Side-chain substitutions in a minibinder designed against SarZ

The target was the HTH-type transcriptional regulator SarZ from Bacillota: MENREVLEKKSESISNYIRECSGIIHEKGHSIAEEYGLTYDQYHILLYLRHQTNPPSINTISEKFNRAQNTISEKISRLEEKNLVEKIDDKLDRRITRVIITEKGNQLIKTIRKERNVRIVYNALETMNEKEIDSLLSNLNKLYDNLKEGD

The starting design was a 63-residue minibinder: RPKTRKELEKEIYLEAKRQLEAIAKDSSPEANALAEELHRIIFYLMYKYGEDGEFGADAALFA

The two are predicted to dock like this:
């Protein structure tokens, strides 16, 4: 078999497995968030806020989640009651409410992600021997480095 | 002519988005529960295929 065709098939398979594994890990992380009393949307609002340089408005969040502003406002109020977010008024237009994640909210997300890595990936690796795990880690790191340089 | 997994999941994604849009202004407990299930489907598929661009991904929602 031509080297190019074999590599193309392996490339497609590896790409598909990366995507599938990432999706599974992501979905199981929501079960952990639920253990901390977060609904699915509350967890994802926190993830979204965590990545914003500027605090988004309720309207912006409403558009991202495709939900009515009153529904999003209620979800934000529930998060604020838990001290995970803070509402602030826009400096130029006080009718605009903006939302910022608190340090407690940031720490909760870090905790959930750490437990995700410890519980879900660790459990999947338990069926593999040390040599298999080391090989997987080394090869994933090499792939990551090659993909990063191709930018 | 079986559809690929990705093609089937694209159809599921588009239908879930359509249903979410239909209930976007409905604040009832039933609509809120349905919206969370639709978000689970949409965000999962956006995360899974987000780099493809076909699913309209916003990677910030998933980081």
């Amino acid at each position: 078999m031509e080297n190019r065709e074999v590599l193309e098939k392996k490339s497609e398979s590896i790409s598909n497995y990366i995507r599938e594994c990432s999706g599974i890990i992501h979905e199981k992380g929501h079960s952990i968030a639920e253990e901390y009393g977060l609904t699915y949307d509350q967890y994802h609002i926190l993830l979204y806020l965590r990545h914003q340089t500027n605090p988004p408005s309720i309207n912006t969040i409403s558009e991202k989640f495709n939900r009515a502003q009153n529904t999003i406002s209620e979800k934000i109020s529930r998060l604020e009651e838990k001290n995970l977010v803070e509402k602030i008024d826009d400096k130029l237009d006080r009718r605009i409410t903006r939302v910022i994640i608190t340090e407690k909210g940031n720490q909760l997300i870090k905790t959930i992600r750490k437990e995700r890595n410890v519980r879900i990936v660790y459990n999947a690796l338990e069926t593999m021997n040390e040599k298999e795990i080391d090989s997987l880690l080394s090869n994933l790191n090499k792939l990551y480095d090659n993909l990063k340089e191709g930018d | 002519r079986p559809k690929t997994r990705k093609e089937l999941e694209k159809e599921i994604y588009l239908e879930a988005k359509r249903q979410l849009e239909a209930i976007a202004k409905d604040s009832s407990p039933e609509a809120n529960a349905l919206a969370e299930e639709l978000h689970r489907i949409i965000f999962y598929l956006m995360y899974k295929y987000g780099e493809d661009g076909e699913f309209g991904a916003d990677a910030a929602l998933f980081a």

The site included a helical surface of SarZ, bearing Arg19, His26, Glu27, Tyr40, Asp41 and His44, and a loop carrying Asn66, Arg67 and Ala68. The binder's second helix lay across the helical surface. The end of its first helix and the following loop met the target's loop, while its C-terminal tail reached the target's Tyr48 and Lys64.

Nothing was tested at the bench; all structures and effects on binding were computed. Each round made substitutions in the parent sequence, the best binder up to that point.

Round 1. In the p.Tyr44His and p.Glu51Pro variant, the binder's predicted hold on the target was stronger. Tyr44, in the second helix, had rested against the target's Gly23 and Glu27, which the smaller histidine only grazed. Loop position 51 made no lasting contact either way, but the binder's Phe62 gained packing against the target's Tyr48. Neither substitution could be credited alone, and both entered the parent sequence.

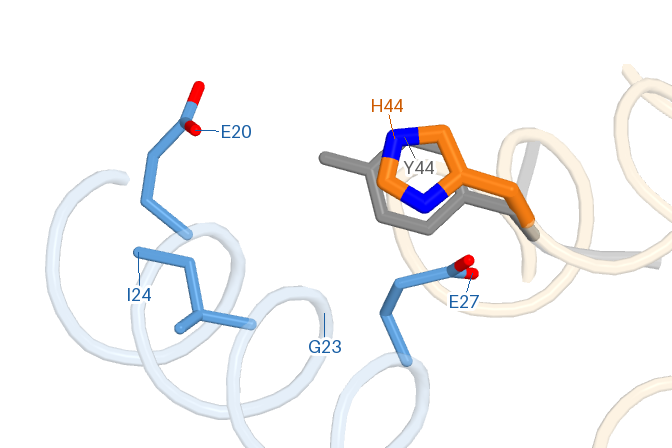
Binder p.Tyr44His near target Gly23 and Glu27, with the old side chain gray, the new one orange and target residues blue. Only one of the repeated predictions is pictured each time, with dashes for its possible hydrogen bonds; the text follows the consensus of the predictions, so the two can differ.

Round 2. In terms of predicted binding, p.Leu20Gln with p.Asn32Gln was a large step backward. Leu20, in the first helix, had leaned on the target's Asn66, and Asn32, in the second, had hydrogen-bonded to the target's Arg67 and Thr71. The variant could not be placed reliably. Added polarity at 20 or added length at 32 may have disturbed this end of the interface.

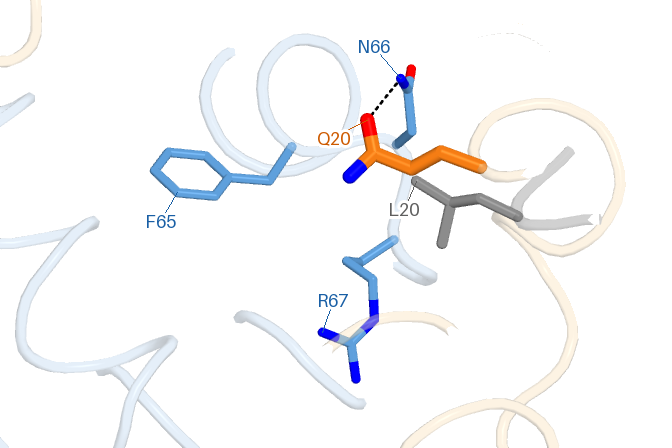
Binder p.Leu20Gln near target Phe65, Asn66 and Arg67.

Round 3. With p.Leu20Met and p.Phe62Asn in place, the binder was predicted to underperform the parent sequence badly. Phe62, in the tail, had nestled among the target's His44, Tyr48, Lys64 and Phe65. No trustworthy pose emerged. A small amide would cover that largely aromatic patch poorly, although the methionine could also have contributed.

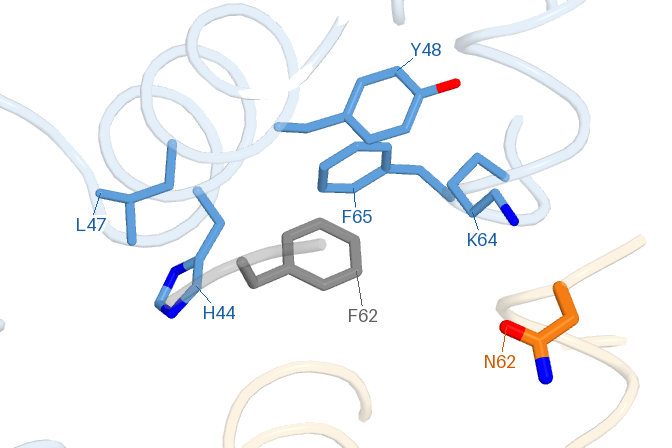
Binder p.Phe62Asn, laid onto the earlier design's pose, near target His44, Tyr48, Lys64 and Phe65.

Round 4. Next came p.Asp26Glu with p.His39Arg, giving a much looser predicted binder whose position was uncertain. The backbone of loop residue Asp26 had bonded to the target's Arg67. His39, in the second helix, had sat among the target's Tyr40, Asp41, Phe65 and Arg67, hydrogen-bonding to Asp41 and the Phe65 backbone. A long, cationic arginine plausibly fitted poorly there, though its effect was not isolated.

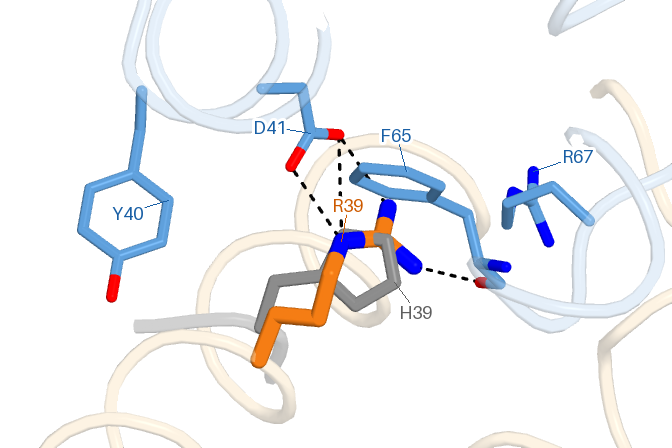
Binder p.His39Arg near target Tyr40, Asp41, Phe65 and Arg67.

Round 5. Between p.Glu36Gln and the parent sequence, the predicted advantage went to the parent. Glu36, in the second helix, lay near the target's like-charged Asp41, so neutralizing it might have seemed helpful. Glutamine kept the packing on the target's Tyr40 but lost the hydrogen bond to its backbone, which may have outweighed the relief in this setting.

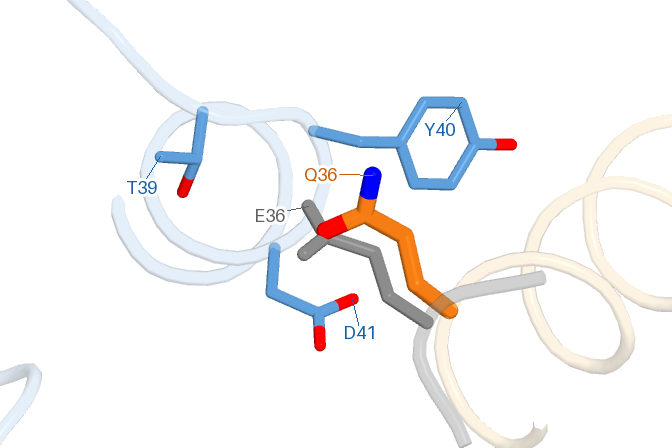
Binder p.Glu36Gln near target Thr39, Tyr40 and Asp41.

Round 6. In the p.Tyr47His variant, the modelled hold on the target was essentially unchanged. Tyr47, in the second helix, had touched the target's His26 and His44 and hydrogen-bonded to the latter. Histidine both touched and bonded to His26, apparently an even trade. The parent sequence kept tyrosine.

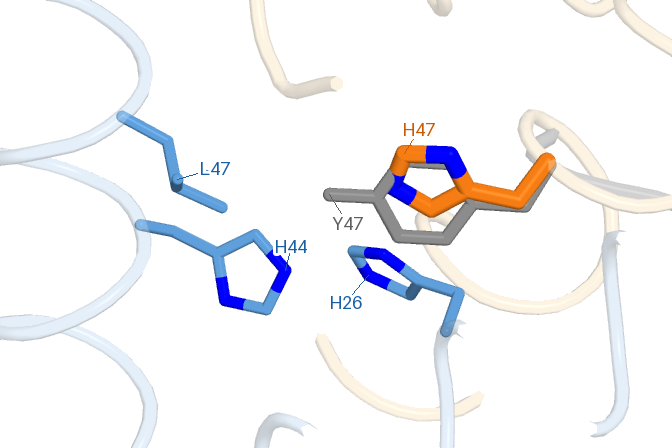
Binder p.Tyr47His near target His26, His44 and Leu47.

Round 7. For predicted binding, p.Arg40Ala with p.Phe43Met was a major setback, leaving no dependable pose. Both positions lay in the second helix and had contacted the target's Tyr40. Arg40 had also bonded to the target's His30 and Glu34, and Phe43 had met the target's His44 and Phe65. Removing a long side chain and a ring together probably left this aromatic surface poorly covered.

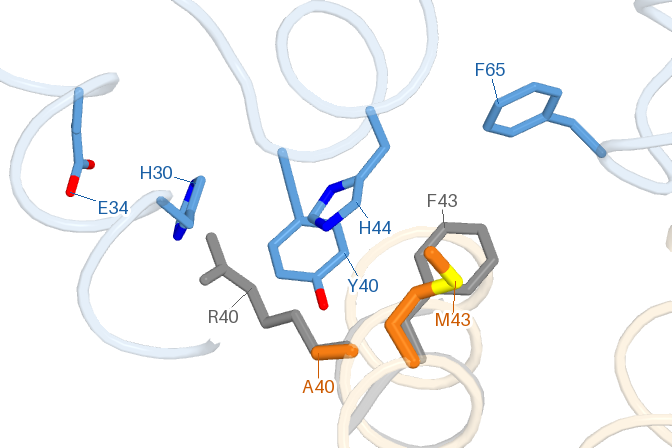
Binder p.Arg40Ala and p.Phe43Met near target Glu34, Tyr40, His44 and Phe65.

Round 8. Carrying p.Leu20Phe and p.Phe62Tyr, the binder fell far short of the parent sequence in predicted binding, and its placement was unresolved. Both substitutions added bulk, one beside the target's Asn66 and the other at the patch around the target's Tyr48 and Phe65. Crowding at either spot was possible.

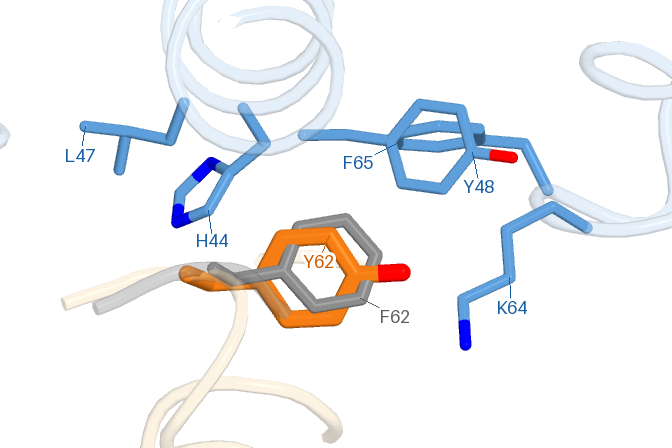
Binder p.Phe62Tyr near target His44, Tyr48, Lys64 and Phe65.

Round 9. The substitution evaluated was p.Ile23Trp, and the result was a looser predicted binder. Ile23, ending the first helix, had hydrogen-bonded to the target's Arg67 through its backbone. Tryptophan merely brushed Arg67, and the binder's neighbouring Ala24 also lost its bond to that residue. A side chain can apparently matter by positioning the backbone, even when the backbone makes the contact.

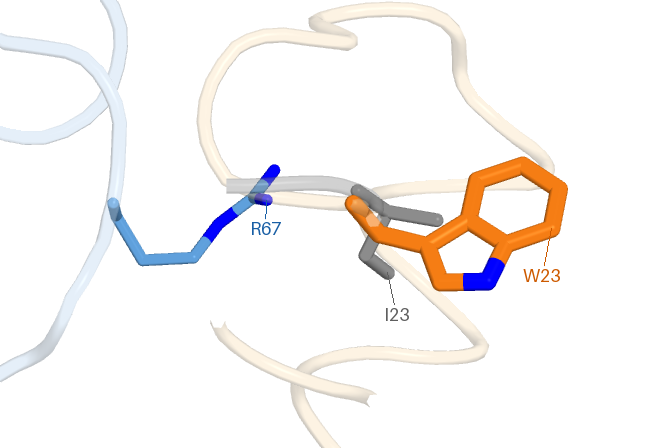
Binder p.Ile23Trp near target Arg67.

Round 10. Comparing p.Asp58Glu plus p.Phe62Ser with the parent sequence, the prediction favored the parent. In the tail, Asp58 had formed a salt bridge with the target's Lys64, and Phe62 had covered the adjacent aromatic patch. Neither replacement kept a stable contact, suggesting that retaining the negative charge was insufficient to hold this altered tail in place.

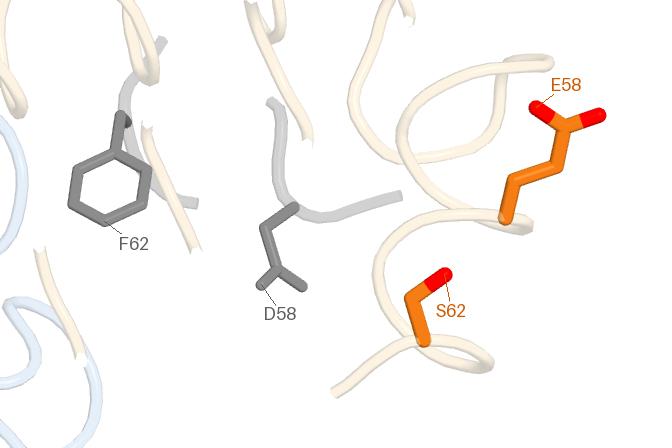
Binder p.Asp58Glu and p.Phe62Ser, with the old binder laid onto the new pose and no target residue close enough to draw.

Round 11. In the p.Tyr49Glu variant, the computed hold on the target was weaker. Tyr49, closing the second helix, had lain against the target's Arg19. Glutamate offered a complementary charge but hardly reached the arginine and formed no salt bridge. The ring's broad surface seemed more useful here.

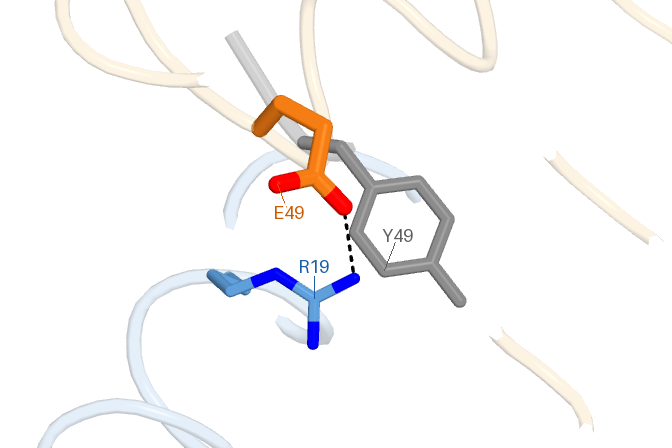
Binder p.Tyr49Glu near target Arg19.

Round 12. In terms of predicted binding, p.Phe43Tyr was an improvement over the parent sequence. The ring still met the target's Tyr40 and His44, though no longer Phe65, and the new hydroxyl showed no hydrogen bond to the target. Elsewhere, the binder's His44 and Tyr47 engaged the target's Glu27 and its Ala60 reached the target's His51, while its Tyr49 left the target's Arg19. The gain may have come from this reseating. Tyr43 was carried forward.

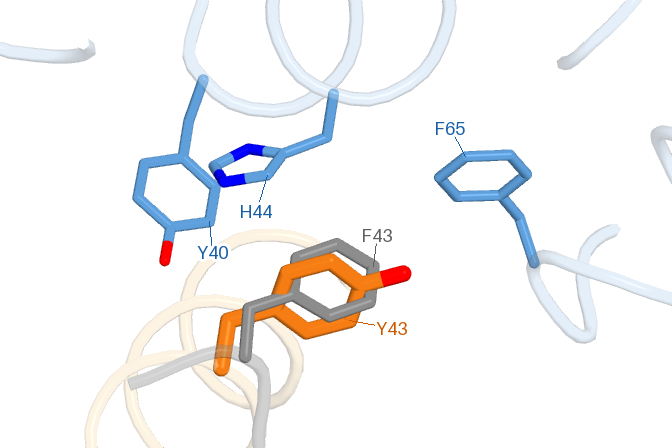
Binder p.Phe43Tyr near target Tyr40, His44 and Phe65.

Round 13. With p.Asn32Asp in place, the binder was expected to underperform the parent sequence by a wide margin. Asparagine had hydrogen-bonded to the target's Arg67 and Thr71. Aspartate formed salt bridges with the target's Arg67 and Lys75, but lost Thr71 and brought negative charge near the target's Asp41. The binder's contacts with the target's Glu27 also loosened. A short, neutral amide appeared better suited to these mixed charges.

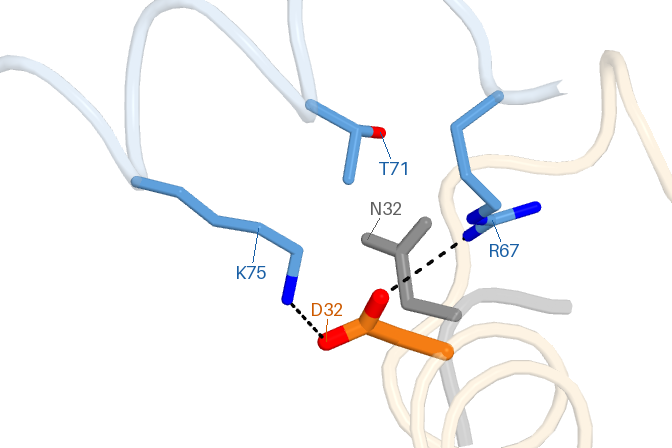
Binder p.Asn32Asp near target Arg67, Thr71 and Lys75.

Round 14. Testing p.Glu36Gln together with p.Arg40Lys gave a looser predicted binder. Gln36 kept only marginal contact with the target's Tyr40. Lys40 still lay against that ring but lacked arginine's salt bridge to the target's Glu34. Their separate shares could not be read from this round.

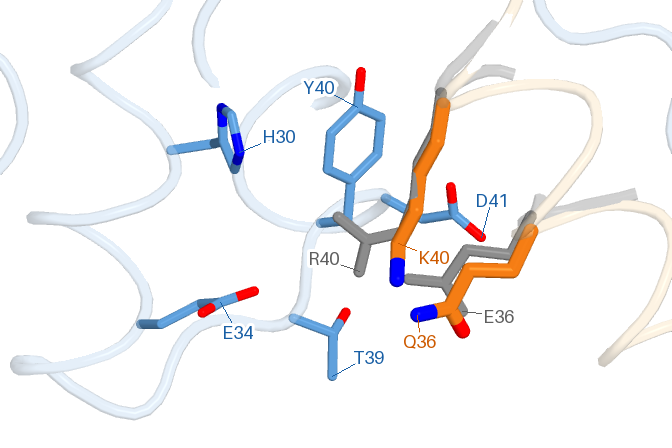
Binder p.Glu36Gln and p.Arg40Lys near target Glu34, Tyr40 and Asp41.

Round 15. For p.Ala24Leu plus p.His44Lys versus the parent sequence, the predicted advantage lay heavily with the parent. The backbone of loop residue Ala24 had bonded to the target's Arg67 and Ala68, while the binder's His44 had bonded to the target's Glu27. The variant had no convincing pose. Leucine may have crowded the close approach of the backbones, or lysine may have failed to replace the ring.

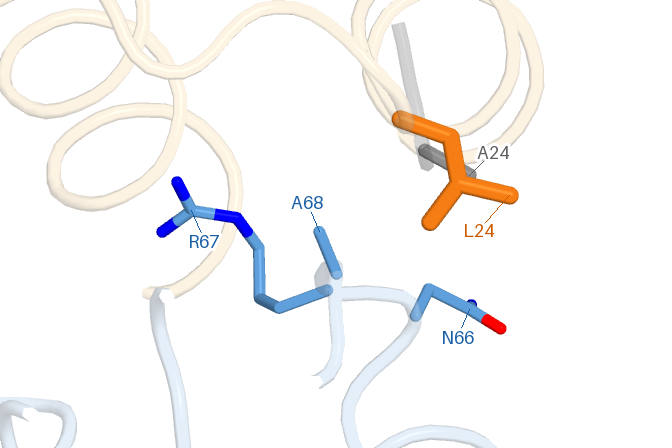
Binder p.Ala24Leu near target Asn66, Arg67 and Ala68.

Round 16. In the variant with p.Arg40Lys alone, the predicted hold was much weaker. Packing on the target's Tyr40 again survived while the salt bridge to its Glu34 did not. The binder also lost contacts with the target's His26, Glu27 and His51. Since the penalty had been smaller alongside Gln36, the cost of lysine seemed to depend on its surroundings.

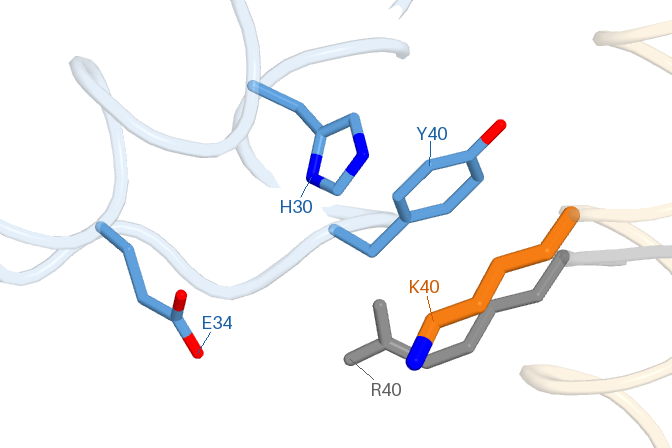
Binder p.Arg40Lys near target His30, Glu34 and Tyr40.

Round 17. For predicted binding, p.Arg40Lys with p.Met46Gln was a step forward from the parent sequence. Lys40 still lacked the salt bridge, and position 46, in the second helix, had no persistent target contact before or after. The binder's Glu21 gained a hydrogen bond to the target's Asn66. Comparison with round 16 pointed to Gln46 as the difference when lysine was present, although its contacts did not explain why. Both substitutions joined the parent sequence.

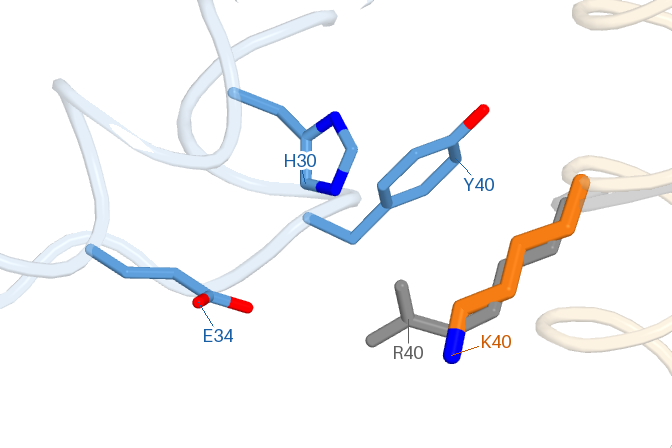
Binder p.Arg40Lys near target His30, Glu34 and Tyr40.

Round 18. With p.Ile23Glu and p.Phe62Tyr in place, the binder was predicted to trail the parent sequence badly. Position 62, by now against the target's His26, kept that contact as tyrosine. Glu23 lost the backbone bond to the target's Arg67, and the binder's Glu21 and Ala24 let go of the target's Asn66. This suggested trouble around position 23, without clearing the tyrosine.

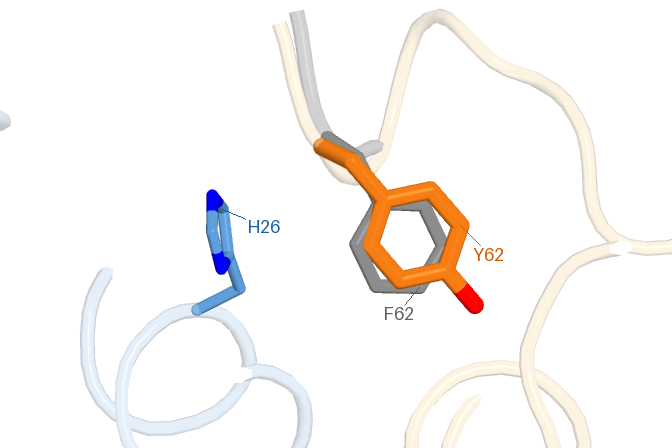
Binder p.Phe62Tyr near target His26.

Round 19. The pair evaluated was p.Tyr47His and p.Leu61Glu, and the result was a far looser predicted binder. His47 stayed on the target's His26 and bonded to its Ser22, giving up the target's Glu27 and His44. In the tail, Leu61 had only skimmed the target, whereas glutamate met its His51 and formed a salt bridge with its Lys64. However, the binder's Asn32 lost the target's Thr71, and its Phe62 lost the target's His26. The new contacts apparently did not compensate, and neither substitution was kept.

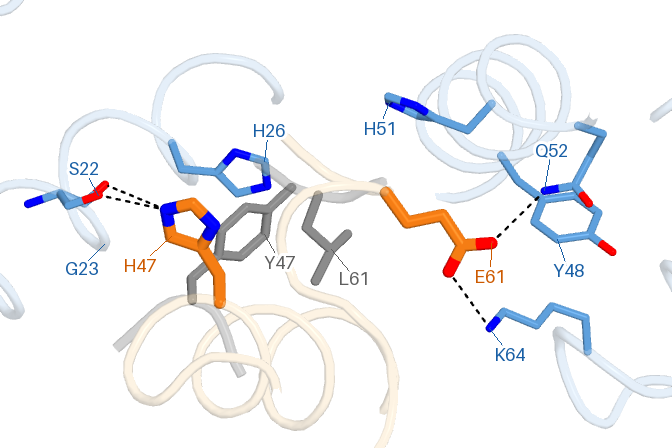
Binder p.Tyr47His and p.Leu61Glu near target Ser22, His26, His51 and Lys64.

The best design overall came from round 17 and carried p.Arg40Lys, p.Phe43Tyr, p.Tyr44His, p.Met46Gln and p.Glu51Pro. It had a confidently modelled interface and was predicted to bind far better than the starting design: RPKTRKELEKEIYLEAKRQLEAIAKDSSPEANALAEELHKIIYHLQYKYGPDGEFGADAALFA

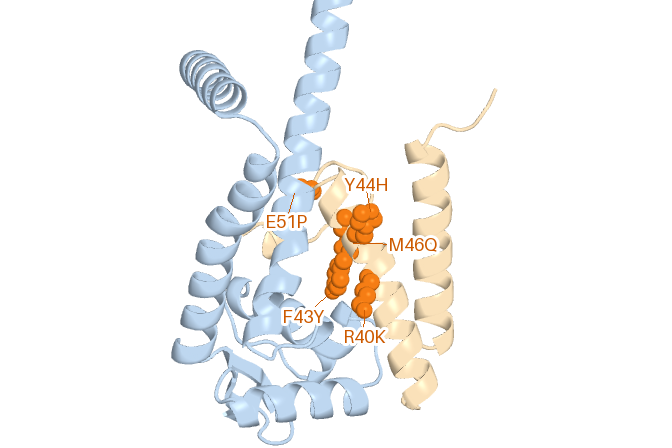
The final complex, with the target pale blue, the binder pale orange and side chains differing from the start as orange spheres.

Around the target's Asn66, Arg67 and Ala68, the predictions favored preserving the binder's backbone hydrogen bonds, with isoleucine at 23 and neutral asparagine at 32 reaching the target's Thr71. Leu20, Ala24, Asp26 and His39 also supported this region, although each was replaced only in combination.

Along the target's helices, the predictions favored rings on the binder: Tyr43 against Tyr40 and His44, histidine at 44 against Glu27, and Tyr47 against His26. Binder position 40 suited a long basic side chain over the target's Tyr40, either arginine or lysine accompanied by Gln46. In the binder's tail, the preferred designs kept Phe62 and paired Asp58 with the target's Lys64.

The predictions argued against tryptophan at binder position 23, aspartate at 32, glutamate at 49, and either Gln36 or Lys40 introduced alone. They also discouraged adding acids simply because a basic target residue lay nearby, since even variants that gained salt bridges lost established contacts and were predicted to bind more weakly.